Redesigning a minibinder for a small secreted Fusarium protein

A tryptophan sits in a loop beside the β-strands of the target, a small secreted protein from Fusarium, offering its broad indole ring to an 88-residue helical minibinder. All structures and changes in binding described here come from computer prediction, and none is a laboratory measurement.

Target sequence: MQFSLAFLAAVLSATSVSAAPTEQAVNMMAAAPQWTIESMQRSCAKDDSSCTWNFKIDTHKGAATACKFVVKGSKASQRNGGPVKCGDYTVTSGWSGQFGPGNGFTTFSVVSSKRQIVWPAYTDKQVQGGKVVKPDQSYAPANLPN

Starting binder: MSEELKKEKKKFKKLFKELKKKYRKKMKELKKRAEEEPDEETLQMAIQFLLWVQAVINMAEKYGDEEAIEILETFKEKLLELWGKLEQ

A model of the two together, with the target as the first chain:
Amino acid sequence: MQFSLAFLAAVLSATSVSAAPTEQAVNMMAAAPQWTIESMQRSCAKDDSSCTWNFKIDTHKGAATACKFVVKGSKASQRNGGPVKCGDYTVTSGWSGQFGPGNGFTTFSVVSSKRQIVWPAYTDKQVQGGKVVKPDQSYAPANLPN
Amino acid sequence: MSEELKKEKKKFKKLFKELKKKYRKKMKELKKRAEEEPDEETLQMAIQFLLWVQAVINMAEKYGDEEAIEILETFKEKLLELWGKLEQ
């Protein structure tokens, strides 16, 4: 598939928006601007009964949208969350332990009312201790099919 | 480079063989449920499965496993189509 996320992930994997497409993509710049997930941070209760994710969704077309996304329950750091409405966006999270102990990974879907979507992803290690993820991560939105 | 990356890639290939079987089974079950119970719970199951698939895509990309990427993108396409149908 030409629009595969493998292509988009390769563009975003090492850099935010500094890797401007210079080759094949120049005449294919019809895609929406990159969305930036700003100041991603997860804070969990000591007993892991609740985790709160705080971040902003910035499409660079106005003010960024603040999102407070709460996951509750036993072992909250390893639970799926959502859906939660953050302004125009619906946010869902899924935690994966499929890669074994210590390699946990959370993936979000962030969907706008115009059916554009990004899949931000963060390792448990990136968010442990409540640290803010730096640098901010950017993703090219895709379209959800009708 | 590294010997550690090569070890991780071997572990991923073993894991992916098992995940592929699990995902094929899960896809069949989800499609059947979507036909019988096209409700919000089924939609959330599809979205969660898509998030799991995306996580494995990210890992396959880390290790440059093009074959795994192709297979996983096929699951993702089917899940995106299912997502669209369940919202209609």
């Amino acid at each position: 598939m030409q629009f595969s996320l493998a292509f988009l992930a390769a563009v975003l994997s090492a850099t935010s928006v500094s890797a401007a497409p210079t080759e094949q993509a120049v005449n294919m710049m019809a895609a929406a601007p990159q969305w930036t997930i700003e100041s991603m941070q997860r804070s969990c209760a000591k007993d892991d009964s609740s985790c709160t994710w705080n971040f902003k969704i910035d499409t660079h077309k106005g003010a960024a949208t603040a999102c407070k996304f709460v996951v509750k329950g036993s072992k909250a750091s390893q639970r799926n969350g959502g859906p939660v409405k953050c302004g125009d966006y619906t946010v869902t999270s899924g935690w994966s332990g499929q890669f074994g102990p210590g390699n946990g990974f959370t993936t979000f879907s962030v969907v706008s009312s115009k059916r554009q979507i990004v899949w931000p992803a963060y390792t448990d290690k990136q968010v442990q201790g409540g640290k803010v993820v730096k640098p901010d991560q950017s993703y090219a939105p895709a379209n959800l099919p009708n | 480079m590294s010997e550690e990356l090569k070890k991780e890639k071997k572990k991923f290939k073993k894991l992916f063989k098992e995940l592929k079987k699990k995902y094929r089974k899960k896809m069949k079950e989800l499609k059947k449920r979507a036909e019988e119970e096209p409700d919000e719970e089924t939609l959330q199951m599809a979205i969660q499965f898509l998030l799991w698939v995306q996580a494995v895509i990210n890992m396959a990309e880390k290790y440059g496993d093009e074959e795994a990427i192709e297979i996983l993108e096929t699951f993702k396409e089917k899940l995106l189509e299912l997502w669209g149908k369940l919202e209609q």

That tryptophan, Trp119, meets the binder's Leu50, Leu51, Gln54, Lys76 and Leu80. The binder's second helix lies across the target's strands, its first reaches the loop bearing Gln98 and Phe99, and its third extends toward Arg115 and Leu144. Replacements are always in the binder. Each variant is made from and compared with the current lead, initially the starting design.

L51I with K62N gives a poorer predicted binder. In the second helix, Leu51 rests against the target's strands and Trp119. Isoleucine keeps most of that footprint, trading Phe108 for Gly94, while the binder moves on the target. Neither lysine nor asparagine at 62 holds a lasting contact, so the contacts do not reveal which replacement is responsible.

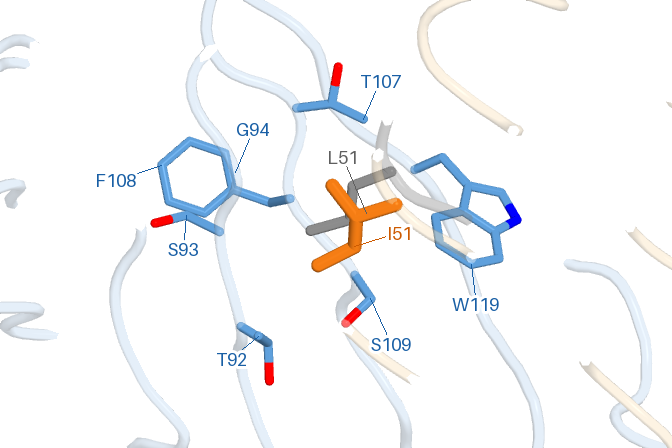
L51I with the old side chain in gray, the new one in orange and target residues in blue, including Thr92, Gly94, Phe108 and Trp119. Each close-up shows one of several predicted models, with close polar atoms joined by dashes; some don't hold up in repeat predictions, and the text doesn't count them.

With E61K, predicted binding is unchanged. Neither side chain at this second-helix position engages the target consistently, which may be why reversing the charge matters so little. The starting design remains the lead.

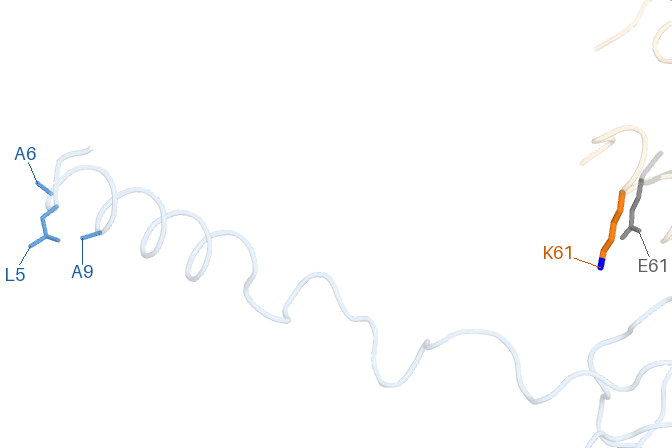
E61K with the target's Leu5, Ala6 and Ala9.

For Q54N, the predicted effect is negative. The binder's Gln54 lies against both Thr107 and Trp119 of the target. Asparagine, with the same amide on a chain one carbon shorter, retains only Trp119, and the binder settles differently. Reach therefore seems to matter here.

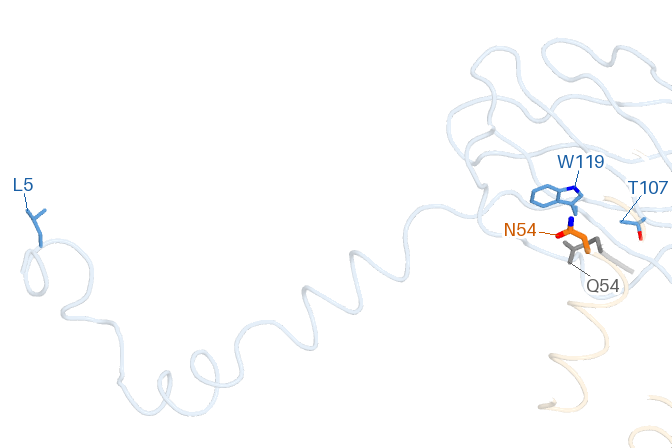
Q54N with the target's Leu5, Thr107 and Trp119.

Combining I47T and Q48F sharply reduces predicted binding. In the lead's second helix, Ile47 leans on the target's Thr92, and Gln48 hydrogen-bonds to Asn80 and the Ser93 backbone. Threonine offers less nonpolar surface and phenylalanine cannot make those bonds, but the variant has no reliably modelled placement, so neither its contacts nor each replacement's share of the loss can be read.

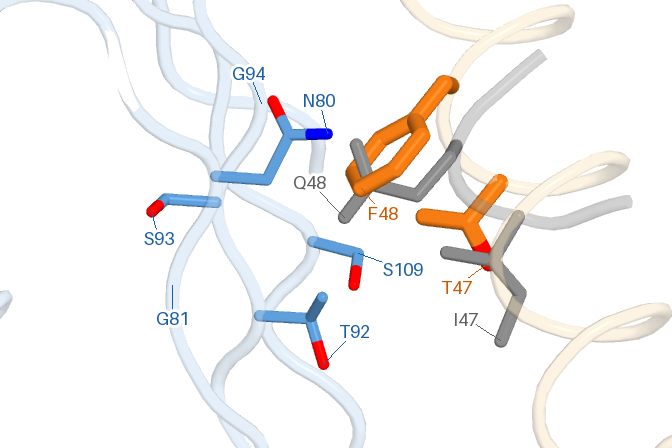
I47T and Q48F with target residues including Asn80, Thr92 and Ser93.

L51N also lowers predicted binding. Asparagine forms hydrogen bonds to the target's Thr92 and Trp119 and still touches Thr107, but gives up leucine's contacts with Ser93, Phe108 and Ser109. The binder's Gln48 loses its bond to Asn80 as well. The new polar bonds apparently do not repay the loss of broad hydrophobic packing.

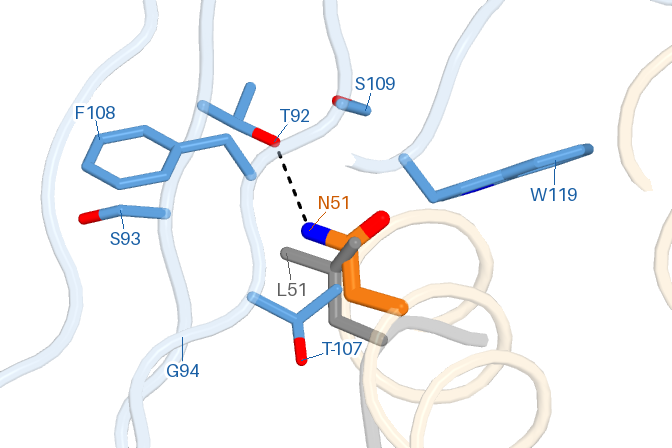
L51N with target residues including Thr92, Thr107, Ser109 and Trp119.

Together, W52D, V56T and E81K improve predicted binding, and this variant becomes the current lead. Asp52 preserves the tryptophan's contact with the target's Gln98 and adds a hydrogen bond involving the backbone. Val56 only grazed Gln98 and Phe99, whereas the similarly sized threonine has a hydroxyl and hydrogen-bonds to Gln98. In the third helix, Lys81 gives up the glutamate's faint contact with Pro145. Better polar pairing with Gln98 is a plausible explanation, though no replacement is tested alone.

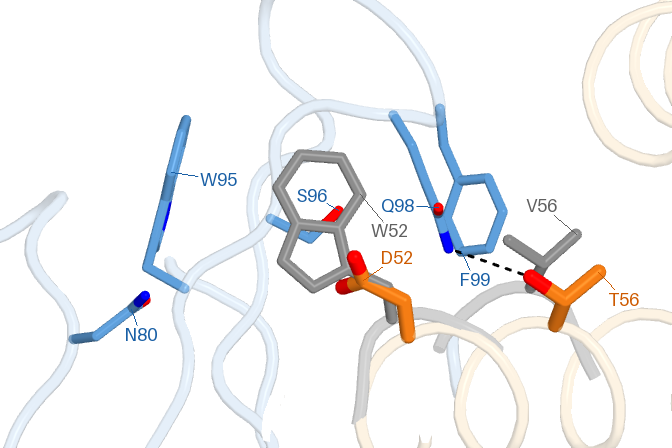
W52D and V56T with target residues including Ser96, Gln98 and Phe99.

F12I leaves predicted binding about where it was. The binder repositions, but neither residue at this first-helix position has a persistent target contact in the comparison. The lead keeps phenylalanine.

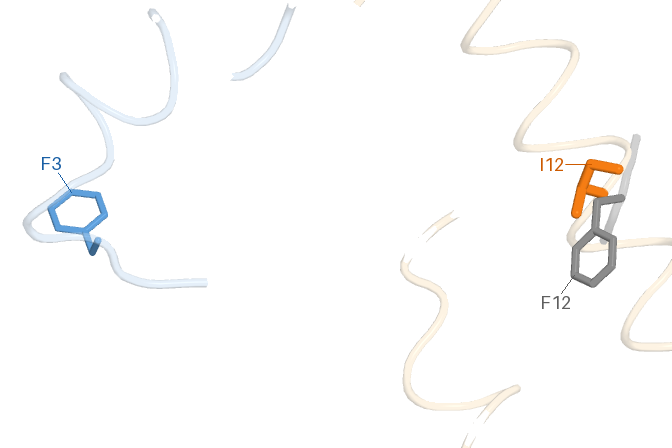
F12I with the target's Phe3.

The variant carrying Q48R, D52E and K81E is a poorer predicted binder. Arg48 touches the target's Asn80 and Thr92 and bonds to the Gly81 backbone, but lacks glutamine's hydrogen bonds to Asn80 and Ser93. Glu52 keeps the backbone hydrogen bond with Gln98 without aspartate's packing, and position 81 stays off the target. The longer side chains at 48 and 52 may fit less well, although their effects cannot be separated.

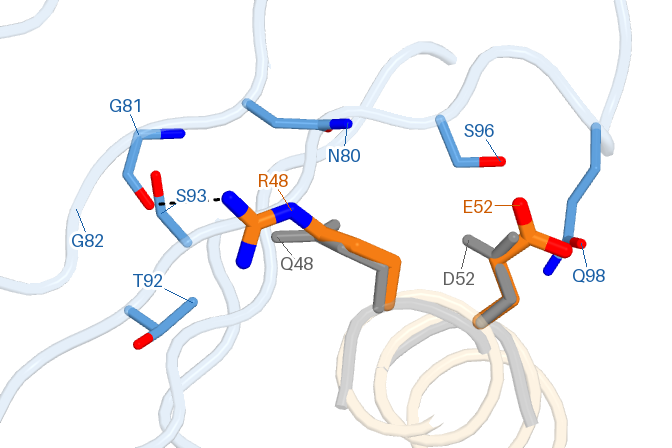
Q48R and D52E with target residues including Asn80, Gly81, Ser93 and Gln98.

K76A has a negative predicted effect. From the third helix, Lys76 lies against the target's Trp119, as lysine's long hydrocarbon stem often does on aromatic rings. Alanine makes no such contact, and the binder shifts. The lysine may cover the ring or help set the binder's position.

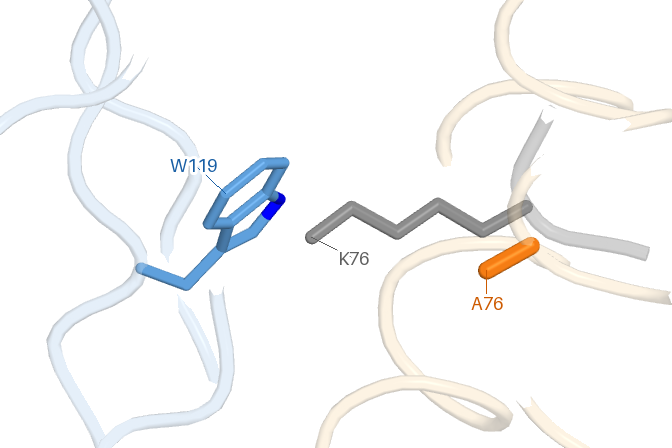
K76A with the target's Trp119.

With I47Q, predicted binding falls steeply. Glutamine fails to keep isoleucine's contact with the target's Thr92, and the binder's Gln44, a helical turn away, comes off Pro83. A branched hydrophobic side chain probably suits the threonine's methyl group better than a flexible amide does, and may steady this end of the helix.

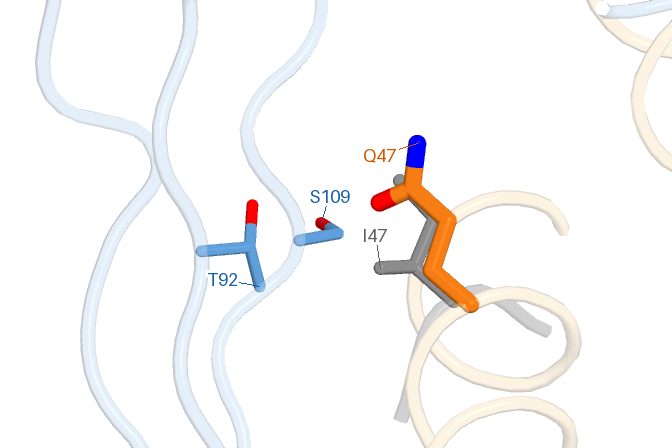
I47Q with the target's Thr92 and Ser109.

Q48N makes no appreciable difference to predicted binding. The shorter amide merely brushes the target's Asn80, Thr92 and Ser93, so glutamine's hydrogen bonds disappear. Other contacts rearrange: the binder's Phe12 meets Phe99 and Leu51 meets Thr92, while Tyr23 loses its bond to Gln98 and Gln44 leaves Pro83. The bonds from position 48 appear dispensable, perhaps because the gains compensate. Gln48 stays in the lead.

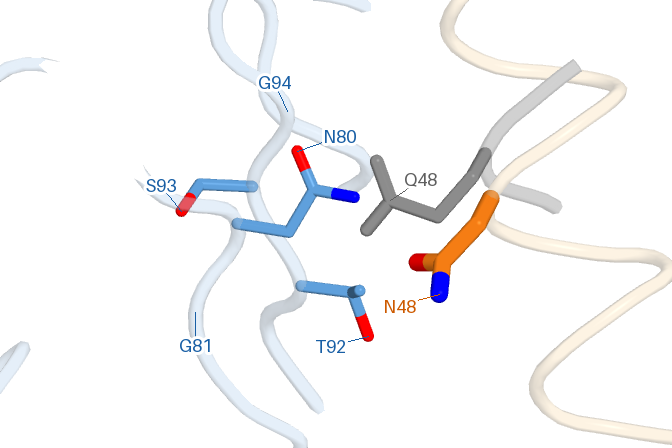
Q48N with target residues including Asn80, Thr92 and Ser93.

N58I yields a better predicted binder and is carried forward. Asn58, in the second helix, barely reaches the target's Phe7, whereas isoleucine lightly contacts Phe105, Thr107 and Ala121. Around the target's Gln98, the binder's Leu15 gains contact, Leu19 and Tyr23 lose it, and Asp52 changes its mode of hydrogen bonding. A nonpolar side chain plausibly suits these largely nonpolar neighbors, though such light contacts explain the gain only in part.

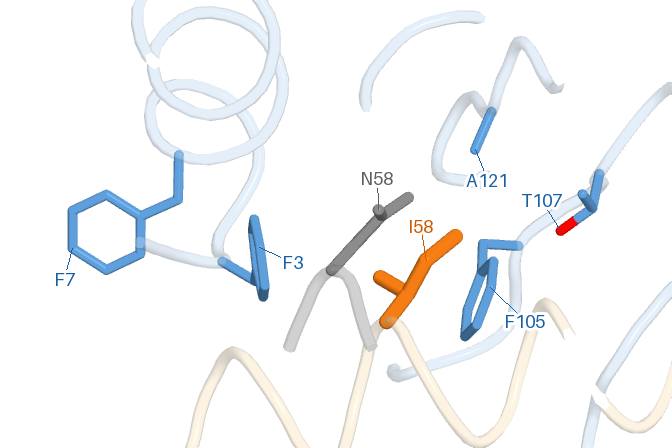
N58I with target residues including Phe7, Phe105, Thr107 and Ala121.

Pairing M1S with L51I improves predicted binding, making this variant the current lead. The binder's first residue is away from the target in both forms. Ile51 picks up Gly94 and releases Phe108 and Trp119, while the binder's Ile58 now nestles against Ala25 and Val26 on a target helix. This comes despite Asp52 losing its bond to Gln98 and Lys76 leaving Trp119. L51I was part of a poorer predicted binder earlier, alongside K62N and before Ile58 was present, so its value may depend on its surroundings. It is not isolated in either variant.

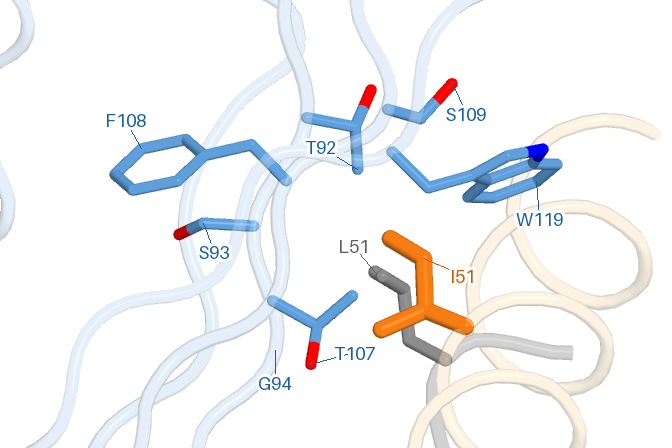
L51I with target residues including Thr92, Gly94, Thr107 and Trp119.

The predicted effect of L19M is neutral. In the first helix, leucine skims the target's Phe99, while the more flexible methionine lies against both Gln98 and Phe99, and Asp52 regains its bond to Gln98. However, the binder's Ile51 leaves Gly94 and Ile58 leaves Ala25 and Val26. These changes may cancel, and the lead is retained.

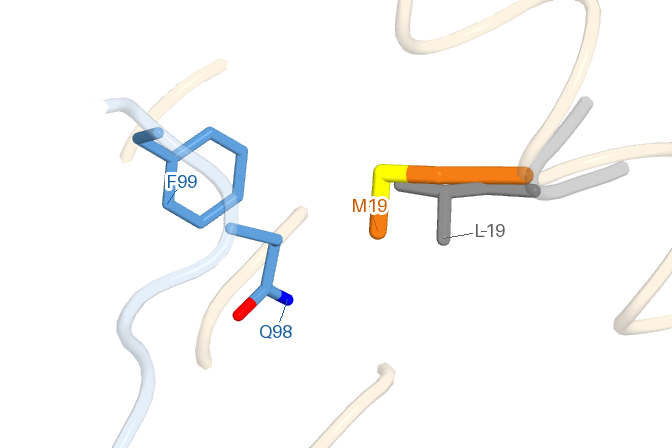
L19M with the target's Gln98 and Phe99.

I58V reduces predicted binding. Valine, one carbon smaller, does not maintain isoleucine's contacts with the target's Ala25 and Val26. The binder also moves, and its Ile51 separates from Gly94. Hydrophobic character alone seems insufficient at 58 without the length to reach the target.

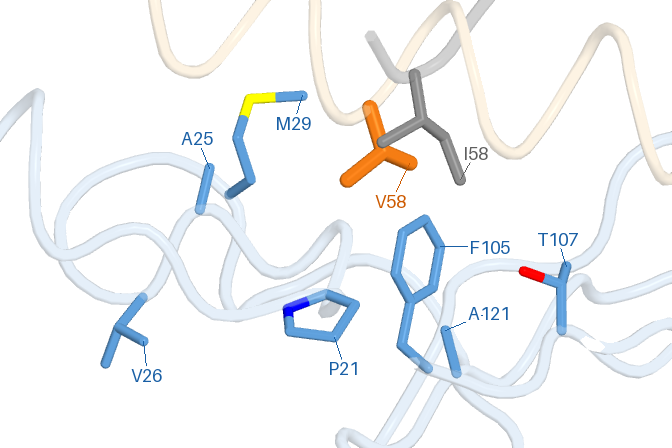
I58V with target residues including Ala25, Val26 and Phe105.

For I47S with I51L, the predicted effect is negative. Serine only grazes the target's Thr92 and Ser109, where isoleucine sat firmly on Thr92. Leu51 recovers Phe108 and Trp119 but loses Gly94, and as the binder shifts, Ile58 departs from Ala25 and Val26. The result agrees with the other polar replacements at 47, though the return to leucine may contribute.

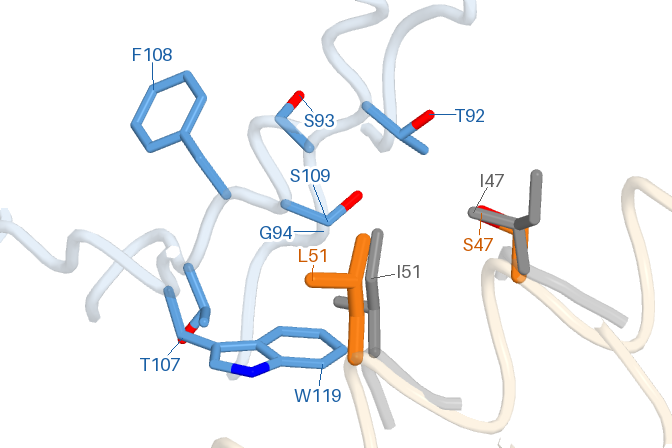
I47S and I51L with target residues including Thr92, Gly94, Ser109 and Trp119.

The best design overall carries M1S, L51I, W52D, V56T, N58I and E81K. It is a far better predicted binder than the starting design, and its interface is modelled with confidence.

Final binder: SSEELKKEKKKFKKLFKELKKKYRKKMKELKKRAEEEPDEETLQMAIQFLIDVQATIIMAEKYGDEEAIEILETFKEKLLKLWGKLEQ

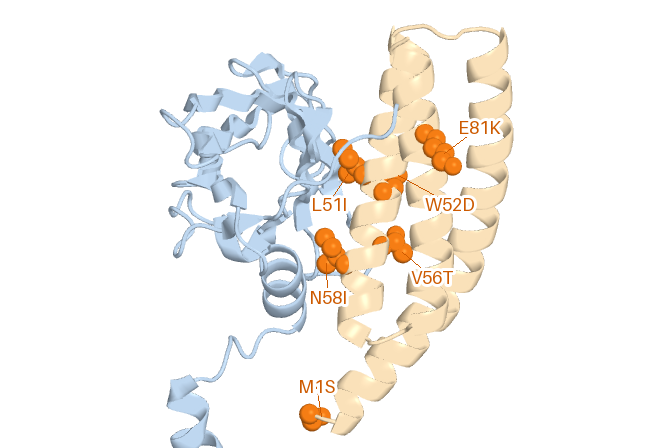
The final complex, with the target in pale blue, the binder in pale orange and side chains that differ from the start as orange spheres.

Against this target, the predictions favor a second helix that lays hydrophobic side chains across the strands. The strongest preference is for isoleucine at binder position 47, against the target's Thr92. Position 51 favors isoleucine or leucine, depending on context, and 58 favors isoleucine, which reaches the target's Ala25 and Val26. Gln54 supplies the length to span Thr107 and Trp119, and lysine is preferred to alanine at 76, although its contact with Trp119 does not persist. Position 48 accepts either glutamine or asparagine.

Near the target's Gln98 and Phe99, the small polar Asp52 and Thr56 are favored as part of a set with Lys81, though their hydrogen bonds are absent from the final model. There the binder's Phe12, Leu15, Thr56 and Met59 gather around Phe99. On the third helix, Trp83 rests on the target's Val111, Ile117 and Leu144, and Glu87 forms a salt bridge with Arg115, but neither is varied. The predictions argue against polar residues at 47, asparagine at 51 and shorter side chains at 54, 58 or 76, and more tentatively against phenylalanine or arginine at 48, which are tested only alongside other replacements.